User: The target is an Immunity protein 30 domain-containing protein from Enterobacterales.

Target sequence: MDIRHQYNEALNKLEEHVNDGLRDLINIYCVAIDSFENDIVDSIALYVIDMGNKDTCRYLEEILSVKEDPYLVKEFNEWIKEIKKKN

Starting nanobody, numbered sequentially along the chain: EVQLVESGGGLVQPGGSLRLSCAASGFTFKFYIMSWVRQAPGKGLEWVATISPRGGLTYYVDSVKGRFTISRDNAKKSLYLQMNSLRAEDTAVYYCARLYGGSPYYSGEINIEHRGQGTLVTVSS

Predicted starting complex, target first:
């Protein structure tokens, strides 16, 4: 599956359905960290931290309840902290 | 049709200041990561700065950190670059850009999706 195509589709969703778009970006992040798509990975972090809200934090926590990847655990906990700072 | 139009370039002495502006149209500006890139005469593109959609996160190439400030006004669909303490090596054409993938800070890749025609900044005695 083409990660860059999925990324473009997720960005299109941000304009109409921010929460759905951010959830899609987070799902892509989980796949992309192993694919060497570093520009997409960095971009998703920026979108999630900058535009995230309570729904975003809830979704990240849901993923953390089932994922044990130490990198994801570290990154998502940092994202949650940053989103909560911005209220 | 995506359009980005830069302005504010000119001739300035070392140590001087300039403020670049970029007028955006044809897309929902407030949802996009935006960047400034530059190209010195005879050189390749260099990434300068990036700003998140709501302006809460900014990144800079090390050579301009502390001297340049990227900002945006989403109501006016405008991107800005305040350049202080200008040096001869800052001489370049500066482009307002929407990059594919967002930020070259970590990847090192500059994948321009859209950019304007550029505005020339010349720093010379």
């Amino acid at each position: 599956m083409d990660i860059r195509h999925q990324y473009n589709e997720a960005l299109n969703k941000l304009e109409e359905h921010v929460n759905d778009g951010l959830r899609d970006l987070i799902n892509i992040y989980c796949v992309a960290i192993d694919s060497f798509e570093n520009d997409i990975v960095d971009s998703i972090a920026l979108y999630v931290i900058d535009m995230g809200n309570k729904d975003t934090c809830r979704y990240l926590e849901e993923i953390l309840s089932v994922k044990e990847d130490p990198y994801l655990v570290k990154e998502f906990n940092e994202w949650i902290k940053e989103i909560k700072k911005k209220n | 049709e995506v359009q980005l139009v830069e302005s504010g370039g000119g001739l300035v002495q070392p140590g001087g200041s300039l403020r670049l502006s970029c007028a955006a149209s044809g897309f929902t500006f407030k949802f996009y990561i935006m960047s400034w890139v530059r190209q010195a005469p005879g050189k390749g593109l260099e990434w300068v700065a990036t700003i998140s959609p709501r302006g809460g996160l900014t990144y800079y190439v090390d050579s301009v950190k502390g001297r340049f400030t990227i900002s945006r006004d989403n109501a006016k669909k405008s991107l800005y670059l305040q350049m202080n303490s200008l040096r001869a090596e800052d001489t370049a054409v500066y482009y307002c850009a929407r990059l594919y993938g967002g930020s070259p800070y970590y990847s090192g890749e500059i994948n321009i999706e859209h950019r304007g025609q550029g505005t020339l900044v010349t720093v010379s005695s």

All structures and binding outcomes here are computed, not measured.

With F31→I in the binder's CDR1, would you expect stronger or weaker binding?

Model: Much stronger, by prediction. F31 rests against target E15 and M51, while I31 meets L14 and E15 and makes a backbone hydrogen bond to Y47. The smaller, branched side chain may fit this helical surface better. This variant becomes the current lead.

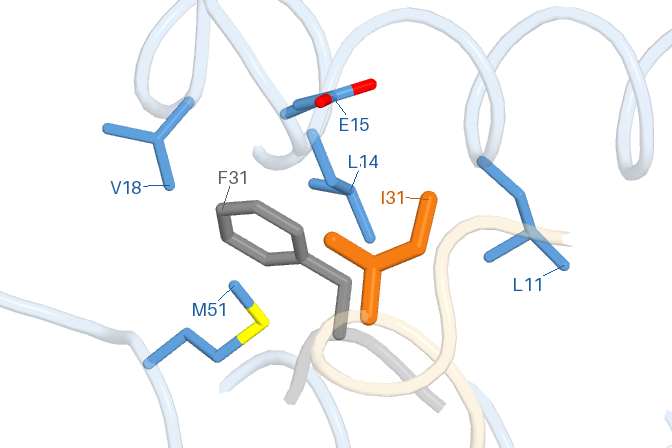
F31→I near target L14, E15 and M51, with the old side chain gray, the new one orange and target residues blue. The close-ups each come from a single predicted structure, whose polar contacts are dashed; the text follows the consensus of the predictions, so the two can differ.

User: Could I33→F/P53→S tighten the modelled hold?

Model: No, the predicted hold is far looser. Binder I33 lies against target S43, L46 and Y47, and binder P53 against Y47, D50 and M51. The variant cannot be placed reliably, so its contacts are unknown and neither swap can be singled out.

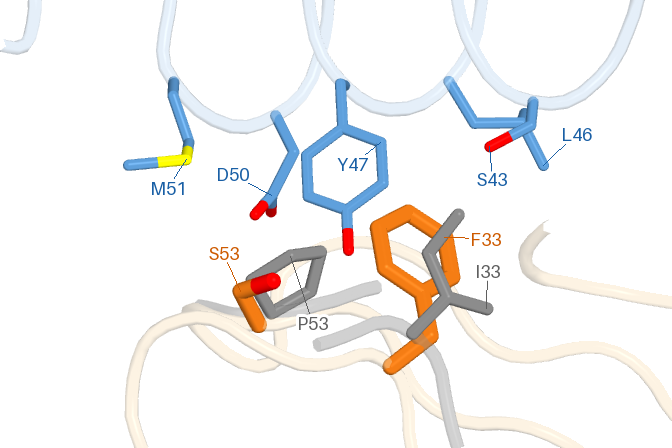
I33→F/P53→S beside target S43, L46, Y47, D50 and M51.

User: Would the predictions prefer Y59→L/G102→Q over the current lead?

Model: No, the lead is expected to bind better. Binder L59 still touches target L46, and Q102 reaches target D39 and forms a backbone hydrogen bond to S43, which glycine only grazes. These contacts don't explain the decline.

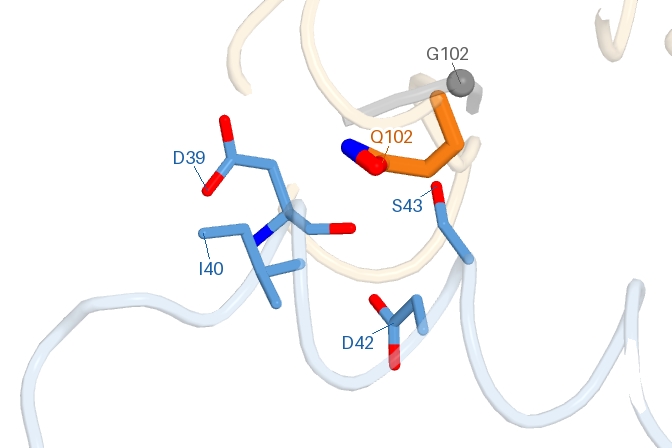
G102→Q among target D39, I40, D42 and S43.

User: Is predicted binding impaired by P53→W?

Model: Yes, severely. This CDR2 proline nestles against target Y47, D50 and M51. Tryptophan may be too bulky there, though the variant has no dependable modelled placement to confirm that.

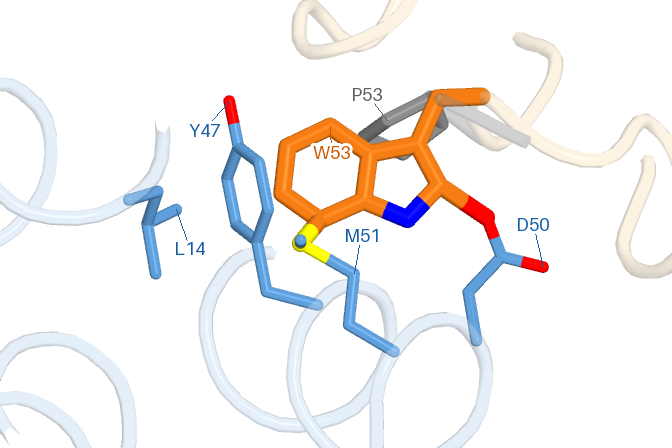
P53→W near target L14, Y47, D50 and M51.

User: Would you expect T28→Q/Y106→T to give a stronger or weaker binder?

Model: Neither; predicted binding is comparable, and the lead stays. Binder position 28 loses its hydrogen bond to target E15, but binder K30 gains a salt bridge there. Position 106 trades packing against target D42 for a hydrogen bond. The gains and losses may cancel.

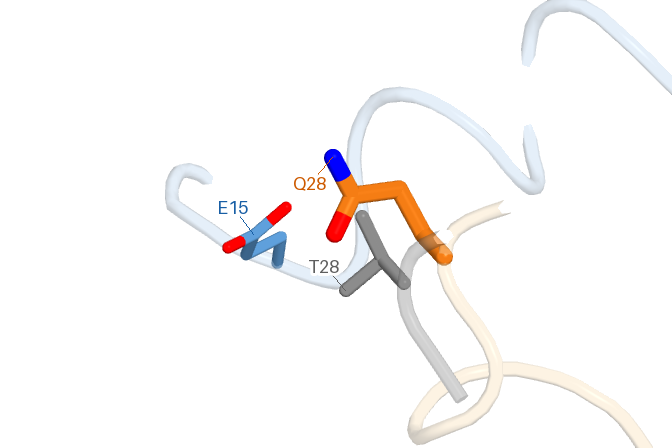
T28→Q beside target E15.

User: Could G56→S/S107→A give a tighter computed hold?

Model: Yes, the hold is predicted to tighten, and both swaps join the lead. In CDR2, S56 keeps the backbone hydrogen bond to target D50, adds another through its side chain and touches target K86. Binder position 107 only skims target D42 either way. A hydroxyl suits D50's carboxylate, making S56 the likelier contributor, though this step doesn't isolate it.

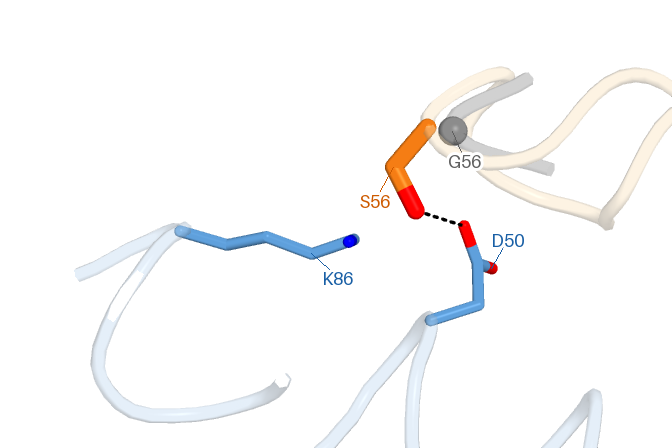
G56→S with target D50 and K86.

User: Would I31→R be favored over the current lead?

Model: No, the lead has better predicted binding. Binder R31 keeps the contacts with target L14 and E15, adds M51 and hydrogen-bonds to L14's backbone. Despite those additions, a long, charged side chain may be costly to confine on this partly nonpolar patch.

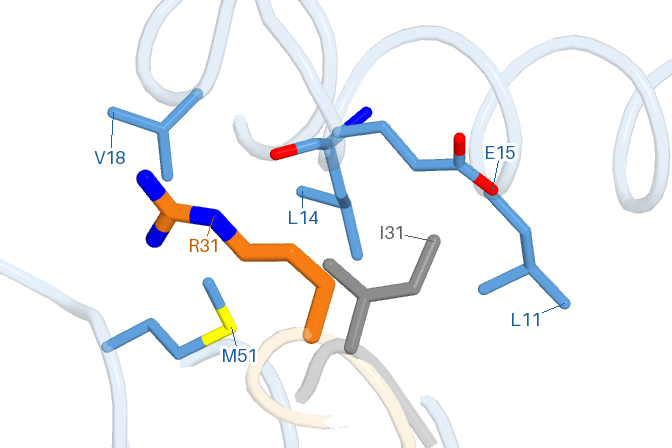
I31→R near target L14, E15 and M51.

User: Does modelled binding suffer with S56→E/E109→K?

Model: Yes, it is predicted to weaken. Binder E56 forms a salt bridge with target K86 but loses serine's hydrogen bonds to D50 and brings a negative charge close to that acid. Binder K109 loses a faint contact with target D39. Repulsion from D50 is plausible, but either swap could contribute.

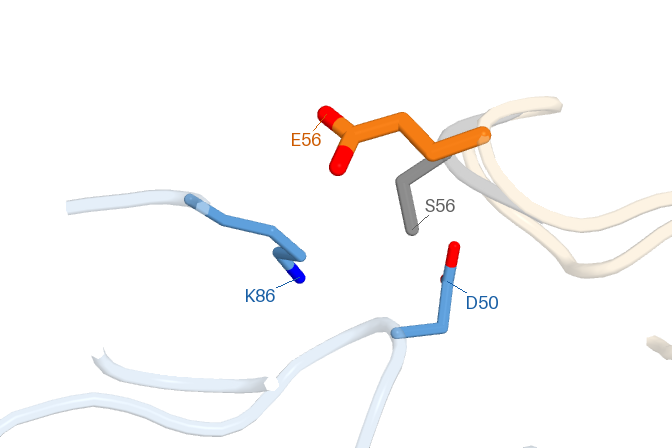
S56→E with target D50 and K86.

User: With I33→S/P53→G, is the expected binding stronger or weaker?

Model: Far weaker, by prediction. The pair's packing across target S43, L46, Y47, D50 and M51 gives way to just backbone hydrogen bonds with Y47 and D50. Binder S56 and G102 also lose backbone bonds to the target, although Y100 gains contact with target D39. Stripping away so much nonpolar surface probably costs the most.

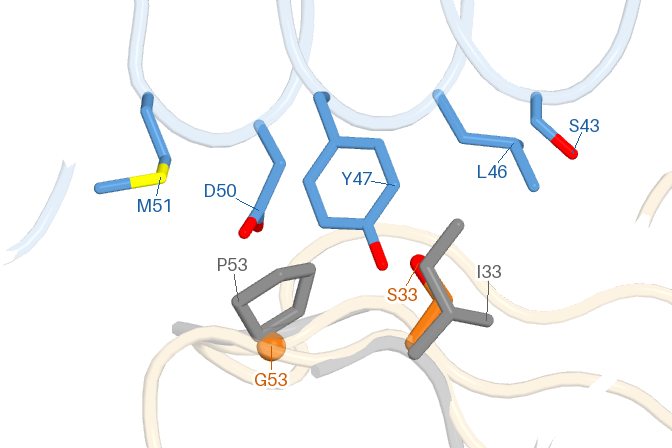
I33→S/P53→G beside target S43, L46, Y47, D50 and M51.

User: Could T28→H give CDR1 a firmer modelled grip?

Model: No, the predicted grip is looser. Histidine, like threonine, touches and hydrogen-bonds to target E15, so the local contacts offer no explanation. Farther away, binder S56 loses touch with target K86.

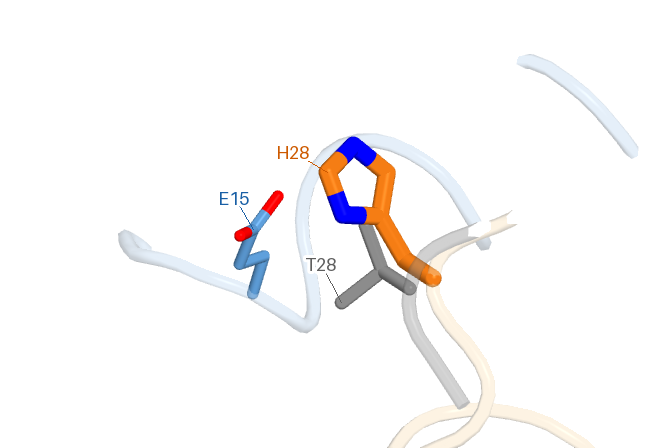
T28→H beside target E15.

User: Would P53→G/A107→S be preferred for engaging the target?

Model: No, the current lead is computed to bind better. Binder G53 replaces proline's packing against target Y47, D50 and M51 with a backbone hydrogen bond to D50. Binder S107 loses a glancing contact with target D42, and I33 gains a backbone bond to target Y47. Losing proline's surface and rigidity may matter most, though the swaps aren't separated.

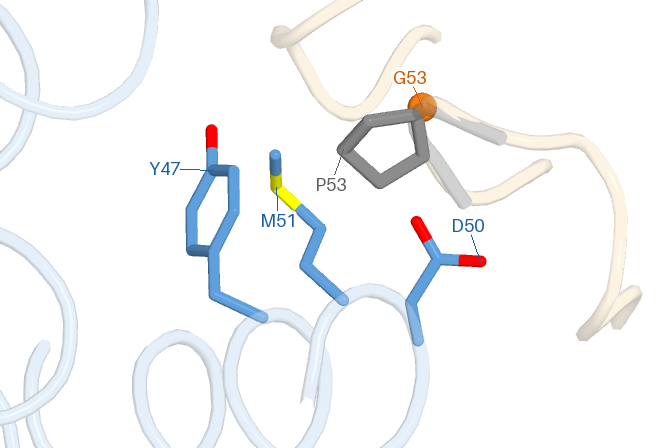
P53→G near target Y47, D50 and M51.

User: Is predicted binding impaired by P104→R in CDR3?

Model: Not at all; it is predicted to improve, making this the current lead. Proline has no lasting target contact, whereas arginine lies against target L46, probably using the hydrocarbon stretch of its long side chain. Binder I33 also gains a backbone hydrogen bond to target Y47, while G102 loses one to target S43.

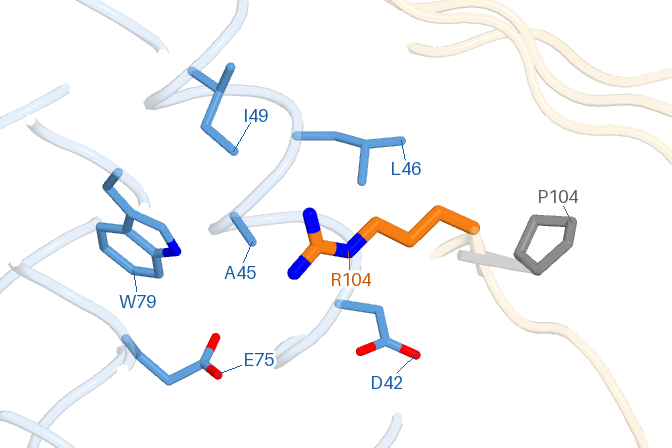
P104→R near target D42, L46, I49 and E75.

User: Would you expect I33→S alone to strengthen or weaken binding?

Model: It greatly weakens predicted binding. Binder S33 keeps the backbone hydrogen bond to target Y47 and the contact with L46, but no longer packs against S43 or Y47. This step isolates position 33 and suggests that isoleucine's nonpolar bulk is what counts.

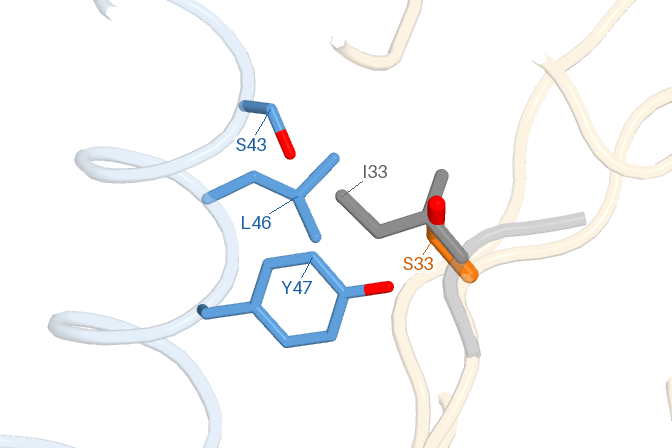
I33→S beside target S43, L46 and Y47.

User: Could S103→Y tighten the computed hold?

Model: No, the modelled hold loosens. Both residues at this CDR3 position merely brush target D42, and binder N111 gains a hydrogen bond to target D39. The contacts leave the loss unexplained.

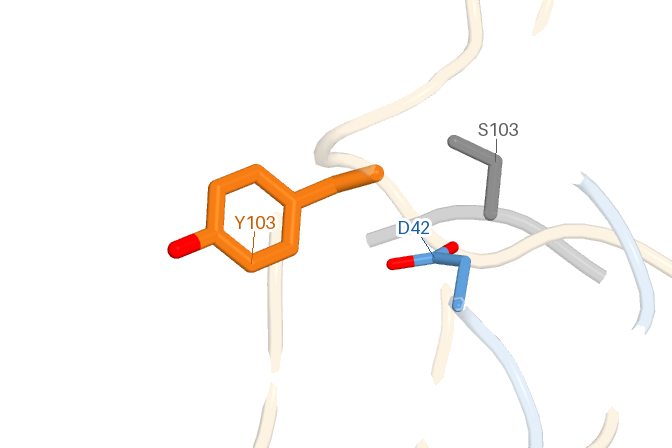
S103→Y beside target D42.

User: Would R104→K be preferred over the current lead?

Model: No, the lead is predicted to bind better. Lysine keeps the charge but loses the contact with target L46. Binder Y100 also loses its packing against target Y7 and I40, though G102 regains its backbone bond to target S43. Positive charge alone seems insufficient here.

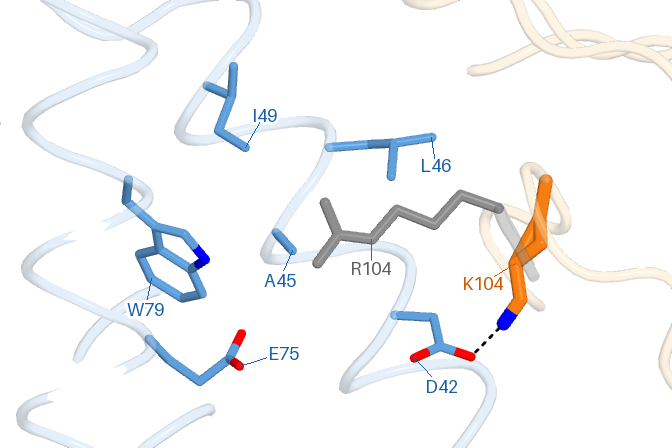
R104→K near target D42, L46, I49 and E75.

User: Does S52→G in CDR2 harm modelled binding?

Model: Yes, the predicted loss is large. Binder S52 sits against target D50 and hydrogen-bonds to it, while glycine hardly reaches D50 or L46. Binder R54 stops packing against D50 too. New backbone-mediated bonds, from R54 to target M51 and binder L57 to D50, apparently cannot replace a well-placed hydroxyl.

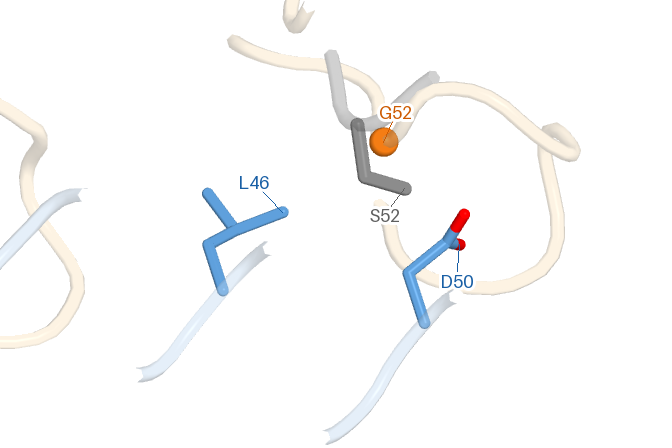
S52→G with target L46 and D50.

User: With G101→A in CDR3, would you expect a stronger or weaker binder?

Model: Weaker, by prediction. Alanine touches target D39 and I40 but loses glycine's backbone hydrogen bond to S43. Binder Y100 loses contact with target Y7, while binder I31 and G102 gain backbone bonds to target Y47 and S43, respectively. Even one methyl group may shift this loop unfavorably.

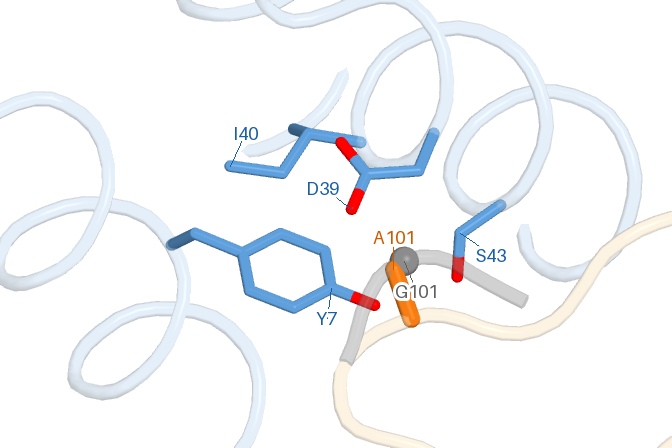
G101→A among target Y7, D39, I40 and S43.

User: Which design comes out best overall?

Model: The one carrying F31→I/G56→S/P104→R/S107→A. It is predicted to bind far better than the start, with a confidently modelled interface.

Its sequence: EVQLVESGGGLVQPGGSLRLSCAASGFTFKIYIMSWVRQAPGKGLEWVATISPRGSLTYYVDSVKGRFTISRDNAKKSLYLQMNSLRAEDTAVYYCARLYGGSRYYAGEINIEHRGQGTLVTVSS

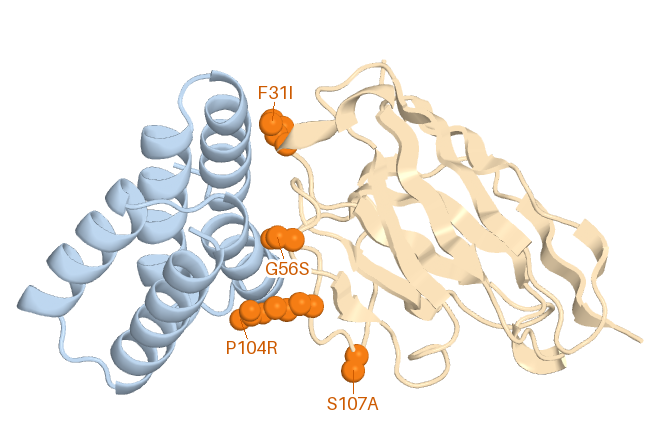
The whole final complex, with the target pale blue, the binder pale orange and side chains that differ from the start as orange spheres.

User: What does this target want from a binder?

Model: The predictions favor compact nonpolar side chains against its helices: binder I31 on target L14 and E15, I33 on target S43, L46 and Y47, and P53 on target Y47, D50 and M51. Around target D50 they favor small hydrogen-bond donors, the binder's S52 and S56. Binder T28 hydrogen-bonds to target E15, although a double swap containing glutamine there fares similarly.

Arginine is preferred to proline or lysine at binder position 104, where it joins L57 and Y59 around target L46. Glycine suits binder position 101, next to Y100, which covers target R4, Y7, D39 and I40.

The predictions argue most strongly against serine at binder position 33, glycine at 52 and tryptophan at 53. They also disfavor histidine at 28, arginine at 31, tyrosine at 103 and, less certainly, an acid beside target D50. Extra contacts alone do not ensure better predicted binding.